# Reading a nanobody interface on a cyanobacterial nucleotidyltransferase domain

The target is a nucleotidyltransferase domain-containing protein from Cyanobacteriota, possibly just one domain of it. The binder is a 126-residue nanobody.

Target sequence: MKPMPADKMQAYIETARKRQQHLQEQLRQRQTQGIELAKVAARILRETFGVSRVVLFGSILDAAAFHENSDLDIAVWDLPPADYIEAVARLLELSEFSIDLVPAELASPHVQAAIEQGMPL

Starting nanobody: QVQLVESGGGLVQAGGSLRLSCAASGNIYNFIGTGWYRQTPGSQRELVATILRDAGTGAGNTNYVDSVKGRFTISGDNAKNTVYLQMSSLKPEDTAVYYCNLLTRDGPTGKQRLYWGQGTQVTVSS

In silico complex, binder last:
Amino acid sequence: MKPMPADKMQAYIETARKRQQHLQEQLRQRQTQGIELAKVAARILRETFGVSRVVLFGSILDAAAFHENSDLDIAVWDLPPADYIEAVARLLELSEFSIDLVPAELASPHVQAAIEQGMPL
Amino acid sequence: QVQLVESGGGLVQAGGSLRLSCAASGNIYNFIGTGWYRQTPGSQRELVATILRDAGTGAGNTNYVDSVKGRFTISGDNAKNTVYLQMSSLKPEDTAVYYCNLLTRDGPTGKQRLYWGQGTQVTVSS
Repeated sequence: MKPMPADKMQAYIETARKRQQHLQEQLRQRQTQGIELAKVAARILRETFGVSRVVLFGSILDAAAFHENSDLDIAVWDLPPADYIEAVARLLELSEFSIDLVPAELASPHVQAAIEQGMPL
Repeated sequence: QVQLVESGGGLVQAGGSLRLSCAASGNIYNFIGTGWYRQTPGSQRELVATILRDAGTGAGNTNYVDSVKGRFTISGDNAKNTVYLQMSSLKPEDTAVYYCNLLTRDGPTGKQRLYWGQGTQVTVSS
């Protein structure tokens, strides 16, 4: 086994660093796009479905936890139960983001705690 | 992946009964909701009936459009991964393509998934 020359090893390390920086920038851009999409979703929820309050929560707000395939977690108040599935369908049509629509009144205590630390929309 | 197959549609005389079935295949880990919808040509899809799981109590809460209350009953059989729509006192106005759906949370990813069936025709003659 031949050791790799130090200058070739350094080139591999530099290429890996540049690739990781590019991926992190793409993730930040996707995170920003997700927050803007959530604002659009909040408008639809209020105007079409009569929702009174909307909160964005979950990994989209935490850069360390956010991944390329992360959901948009959206909590809503006063969504009529009969409209829930249609509201989900309407939000899923907005983009390629996966949207997790949570009726806050029905959320578990763990989820309610996450909603309390969320971003009001 | 989940697939939904509706069955039980057909031609029936006014006043008659039909039972629609919607069988789900695949792994359904976290049931959130299911429903029946109907659509006539040239109209938007209309809610007929839904069951939504209440996360706090675990109970299924049913909802119906006013025009079918007292005549239609939505129910589920968890052992068969099947939801039913029992339709009675059928009227010509109930003529439509009936679709079921299923809203779940994917176990591995935690993402909400909405699945639709292909539809089954119900035709009510006078």

The target's site includes a helical stretch bearing Y84, I85, V88 and A89, strand residues D73 and D100 to P103, and the region from L106 to V111. Numbering runs sequentially along each chain and follows no antibody scheme.

All structures and binding outcomes here are computer predictions, not measurements. Each design makes swaps in the reference, the best nanobody so far, and is compared with it.

## 1. T34I and Q112N

This pair is predicted to be very harmful. In the starting nanobody, T34 of CDR1 grazes the target's I85, while Q112 of CDR3 hydrogen-bonds to Y84, D100 and the backbone of L101. The shorter asparagine may not reach those partners, but the variant has no reliable pose, and neither swap can be singled out.

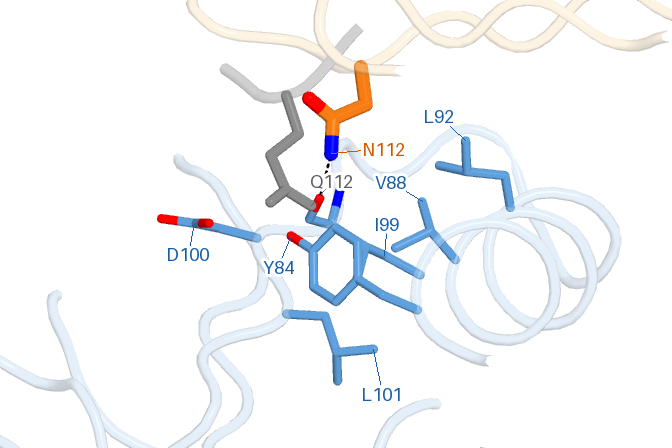
Q112N near target Y84, D100 and L101, with the old side chain gray, the new one orange and target residues blue. Throughout, dashed lines are the polar contacts of just the one model drawn; only those that persist from model to model count as bonds in the text.

## 2. T34A and L114W

Together, these swaps are predicted to be severely damaging. The binder's L114, in CDR3, normally rests against target I85 and A89. Tryptophan may be too bulky there, though T34 changes too and the new complex cannot be placed with confidence.

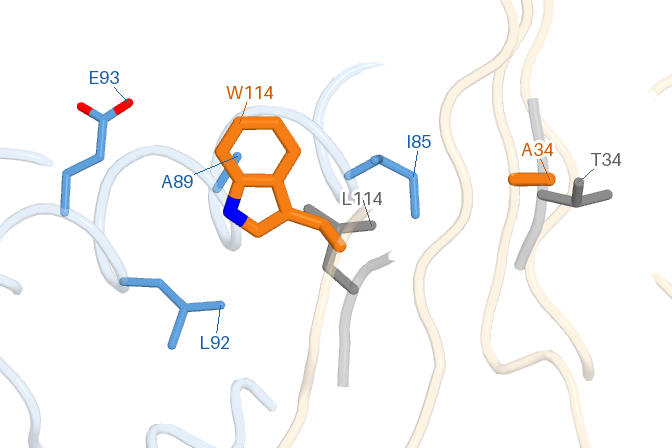
L114W and T34A near target I85, A89 and E93.

## 3. G33M and N101W

The combination is predicted to be very harmful. Binder G33 in CDR1 and N101 in CDR3 each only brush the target's I85. Light contact need not mean spare room, and the larger side chains may crowd the helix, although no dependable pose shows this.

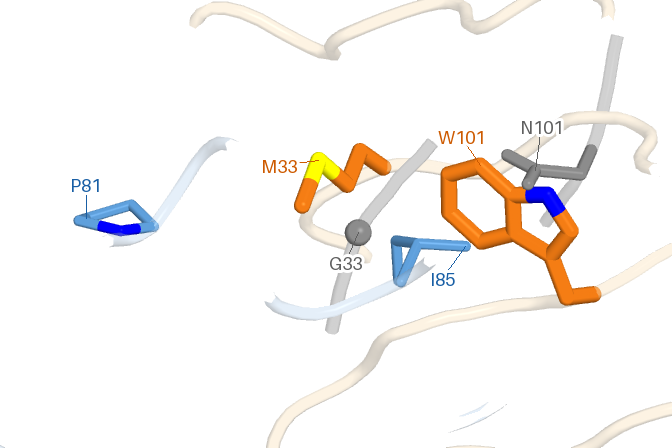
G33M and N101W near target P81 and I85.

## 4. D54L and L103H

These swaps are predicted to be highly damaging. D54 in CDR2 skims target L106, and L103 in CDR3 lies against target Y84 and V88. A polar histidine may suit that nonpolar surface poorly, but the pose is uncertain and either swap could be responsible. The starting nanobody remains the reference.

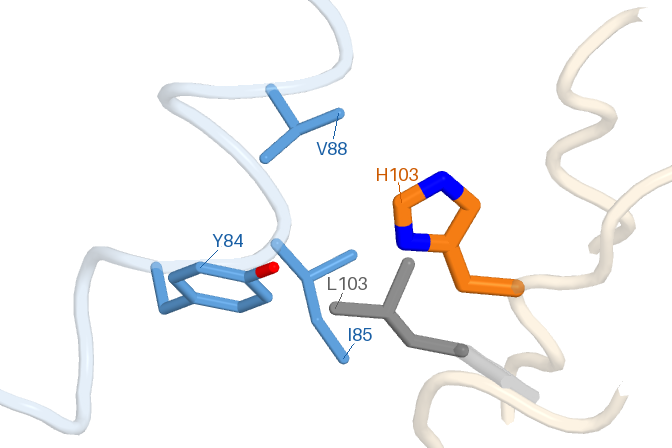
L103H near target Y84, I85 and V88.

## 5. Q112L

This swap is predicted to be helpful. Leucine gives up glutamine's side-chain hydrogen bonds and settles against target V88 and D100. Elsewhere, binder L103 gains contact with I85, and binder K111 forms a salt bridge with D71.

Covering nonpolar surface seems worth more here than the lost bonds, perhaps because polar groups must shed water before they can pair. This design becomes the reference.

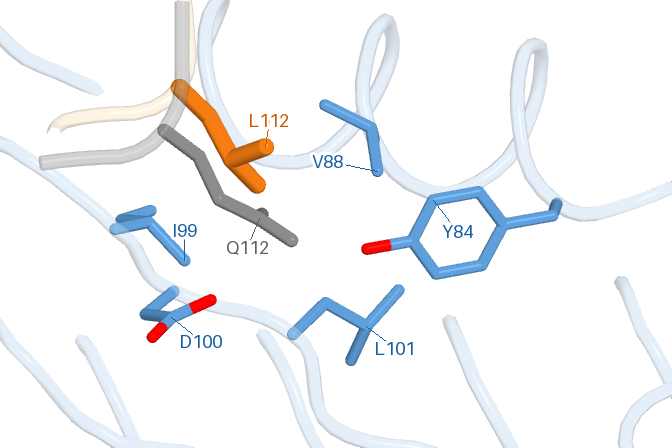
Q112L near target Y84, V88, D100 and L101.

## 6. R105I and G107T

This CDR3 pair is predicted to be advantageous. Binder position 105 trades a salt bridge with target D100 for nonpolar contact with L106. Position 107 makes no lasting contact before or after.

The pose also shifts. Binder Y37 and T50 now meet I85, and P108 makes a backbone hydrogen bond to the target's S108. Binder N63 leaves A82, L103 leaves V88, and K111 loses a hydrogen bond to the N69 backbone. The gain may come from this broader reseating, so neither swap gets sole credit. Both enter the reference.

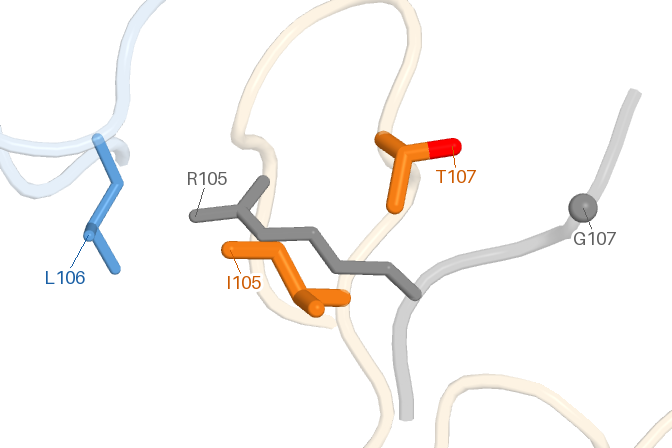
R105I and G107T with target L106, the old binder laid onto the new pose.

## 7. L52F and T109V

Here the change is predicted to be very harmful. In CDR2, L52 touches target A82 and I85, whereas phenylalanine touches P81, A82 and Y84. Position 109 in CDR3 keeps its contact with target V111, and binder L112 gains one with L101. Losing I85 or the threonine hydroxyl might matter, but the contacts do not clearly explain so large a drop.

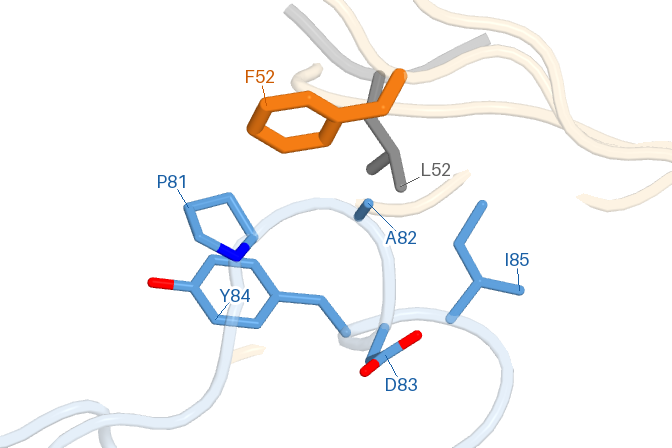
L52F near target P81, A82, Y84 and I85.

## 8. L103V and L112V

Shortening both leucines is predicted to be severely damaging. In the reference, binder L103 covers target Y84 and I85. L112 fits against Y84, V88 and P103, and its backbone hydrogen-bonds to that of target L101. Valines may fall short of these surfaces, though no trustworthy pose emerges.

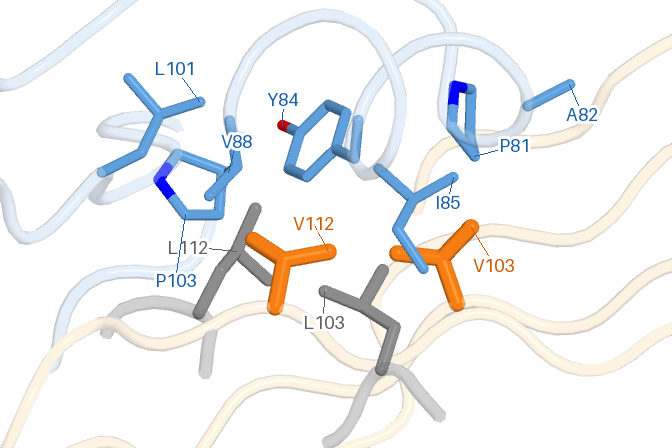
L112V and L103V near target Y84, I85, V88 and P103.

## 9. L103F and L112D

This pair is predicted to be very harmful. It puts a large ring where binder L103 meets Y84 and I85, and a negative charge where L112 meets V88 and P103. Burying a charge is usually costly, and the target's acidic D100 is nearby. With two swaps and an uncertain pose, that remains conjecture.

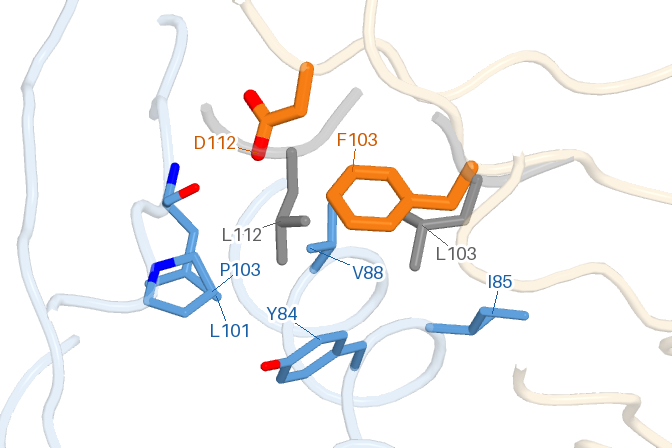
L112D and L103F near target Y84, I85, V88 and P103, the variant laid onto the earlier design's pose.

## 10. R113Q

The swap is predicted to be harmless. R113 in CDR3 forms a salt bridge with target D100, while glutamine makes no persistent contact. The bridge apparently adds little, perhaps because water competes for both charges. With no gain, the reference keeps R113.

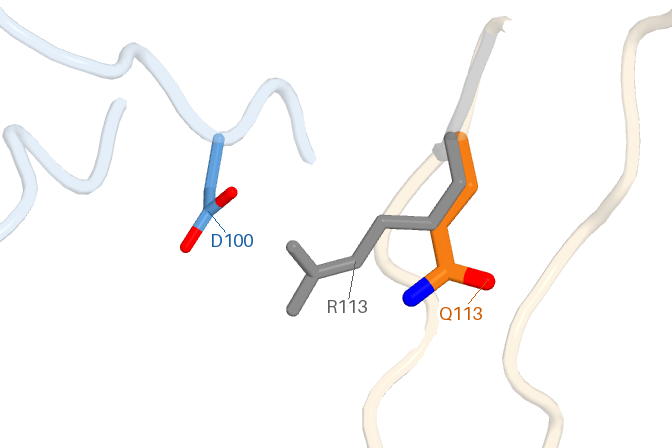
R113Q near target D100.

## 11. I32L

This CDR1 swap is predicted to be tolerated, with no real gain. Both side chains lean on target Y84, suggesting that this contact accepts either branching pattern. The reference keeps I32.

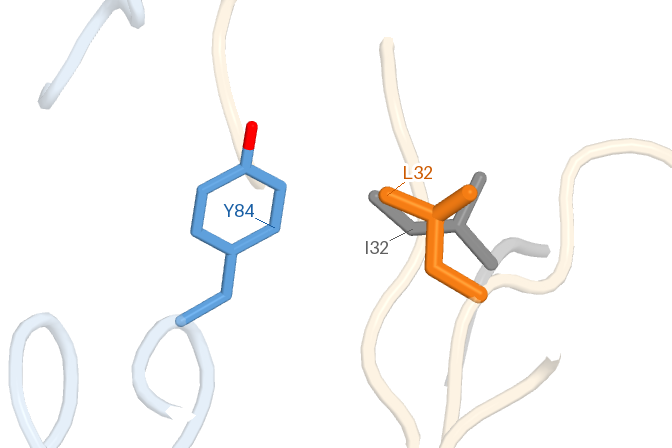
I32L near target Y84.

## 12. L114V

On its own, this swap is predicted to be highly damaging. Binder L114 contacts target V88 and A89, whereas valine contacts I85 and V88, and binder T50 loses its contact with I85. The shorter side chain probably cannot reach as far along the helix, so being hydrophobic is not enough.

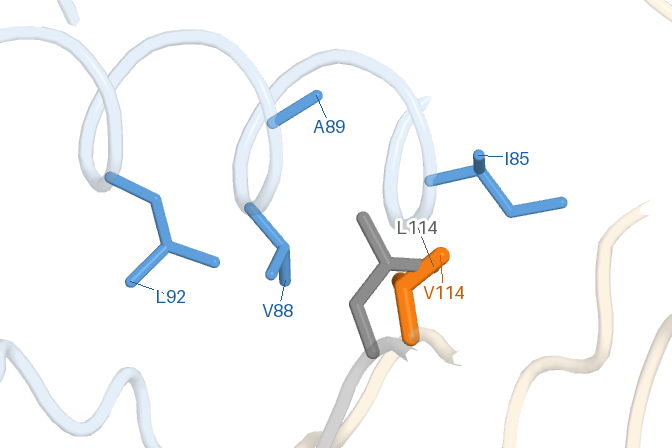
L114V near target I85, V88 and A89.

## 13. I32L and L112I

The pair is predicted to be very harmful, and it yields no credible pose. Since I32L alone changes little in the same reference, suspicion falls on L112I. Isoleucine matches leucine in size but branches next to the backbone. That may spoil the fit against target Y84, V88 and P103, or the backbone bond to L101.

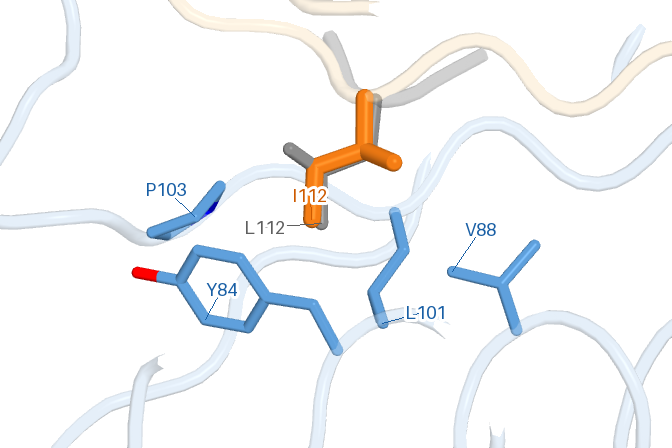
L112I near target Y84, V88, L101 and P103.

## 14. L52V and P108S

These swaps are predicted to be helpful. Binder V52 keeps hold of target I85 and exchanges A82 for P81, while binder N61 picks up A82. Serine at binder position 108 retains the backbone hydrogen bond to the target's S108, and binder T109 adds a backbone-to-backbone bond with that same residue.

Removing proline may let CDR3 align better, or valine may fit the helix better, but the effects cannot be separated. This design becomes the reference.

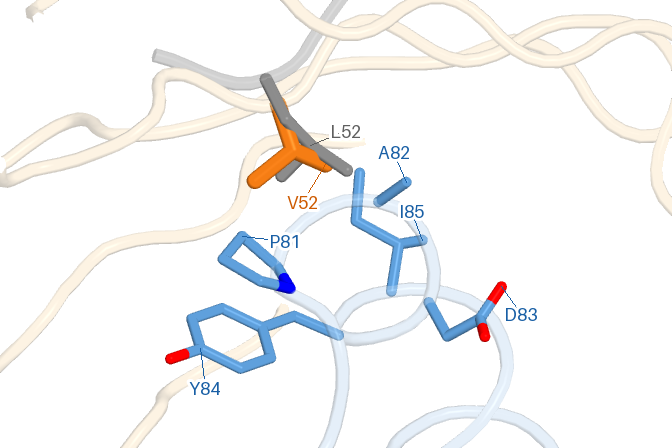
L52V near target P81, A82 and I85.

## 15. Y29S and K111R

Together these are predicted to be harmless. Position 29 in CDR1 makes no consistent contact either way. Arginine at binder position 111 preserves lysine's salt bridges to target D73 and D100 and its contact with V102, as expected of another long, positive side chain. Neither swap is kept.

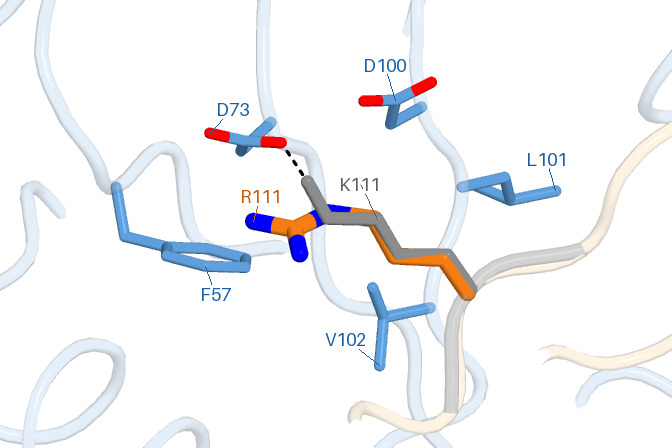
K111R near target D73, D100 and V102.

## 16. T34S and K111S

This combination is predicted to be tolerated. Binder position 34 still grazes target I85, but serine at 111 loses the salt bridges and only brushes D100, L101 and V102. Binder Y37 also loses its contacts with I85 and E86, including a hydrogen bond to the latter. These interactions appear dispensable in this setting, but nothing is gained and the reference stands.

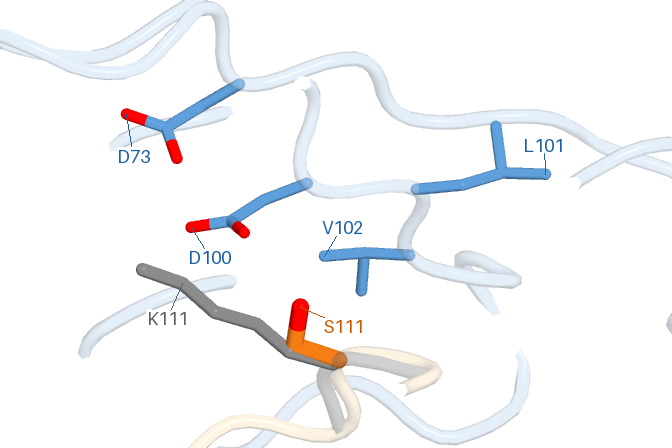
K111S near target D73, D100 and V102.

## 17. A55G and K111R

These swaps are predicted to be harmless. Position 55 in CDR2 has no stable contact in either form, and binder R111 again pairs with target D73 and D100. Binder L114 loses contact with I85 at no evident cost. The reference is unchanged.

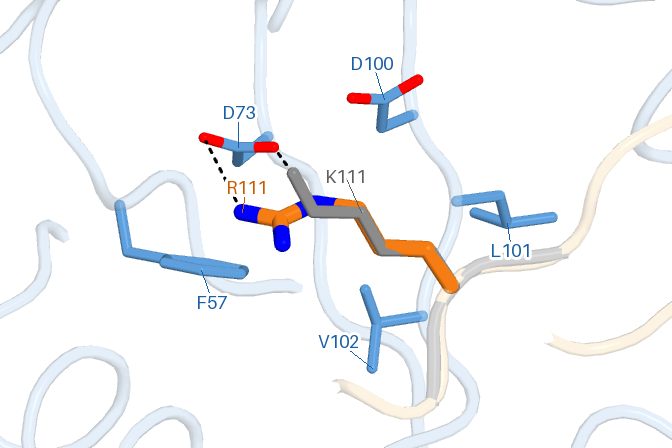
K111R near target D73, D100 and V102.

## What this target wants from a binder

The best design overall is design 14, carrying L52V, R105I, G107T, P108S and Q112L. It is predicted to bind far better than the starting nanobody, with a confidently modelled interface.

Final nanobody: QVQLVESGGGLVQAGGSLRLSCAASGNIYNFIGTGWYRQTPGSQRELVATIVRDAGTGAGNTNYVDSVKGRFTISGDNAKNTVYLQMSSLKPEDTAVYYCNLLTIDTSTGKLRLYWGQGTQVTVSS

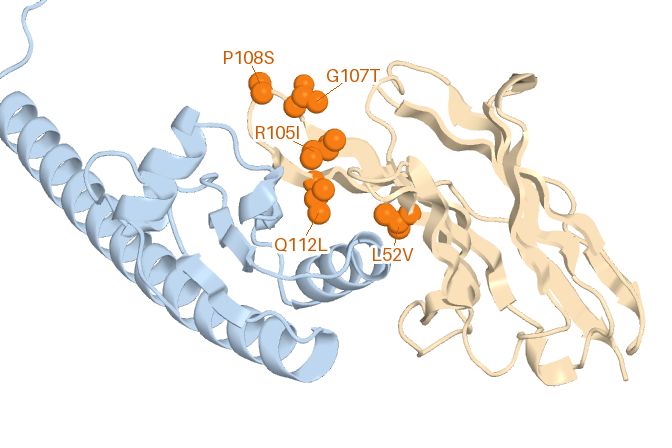
The whole final complex, target pale blue and binder pale orange, with side chains that differ from the start as orange spheres.

The predictions favor closely fitted nonpolar side chains over target Y84, I85, V88 and A89. Leucines at binder positions 112 and 114 have the clearest support. L103 also looks worth keeping, though it is only ever changed alongside another residue. Binder I32, for which leucine also serves, and V52 extend this coverage.

Beyond the helix, the favored design places I105 against target L106 and makes backbone hydrogen bonds from CDR3 to target L101 and S108. Salt bridges from binder positions 111 and 113 appear optional, at least when removed separately.

The predictions argue against shortening L114 or replacing L112 with a residue branched next to the backbone. More tentatively, since the evidence comes from paired swaps, they disfavor a charge at binder position 112 and bulky additions facing the helix at 33, 52, 101, 103 and 114.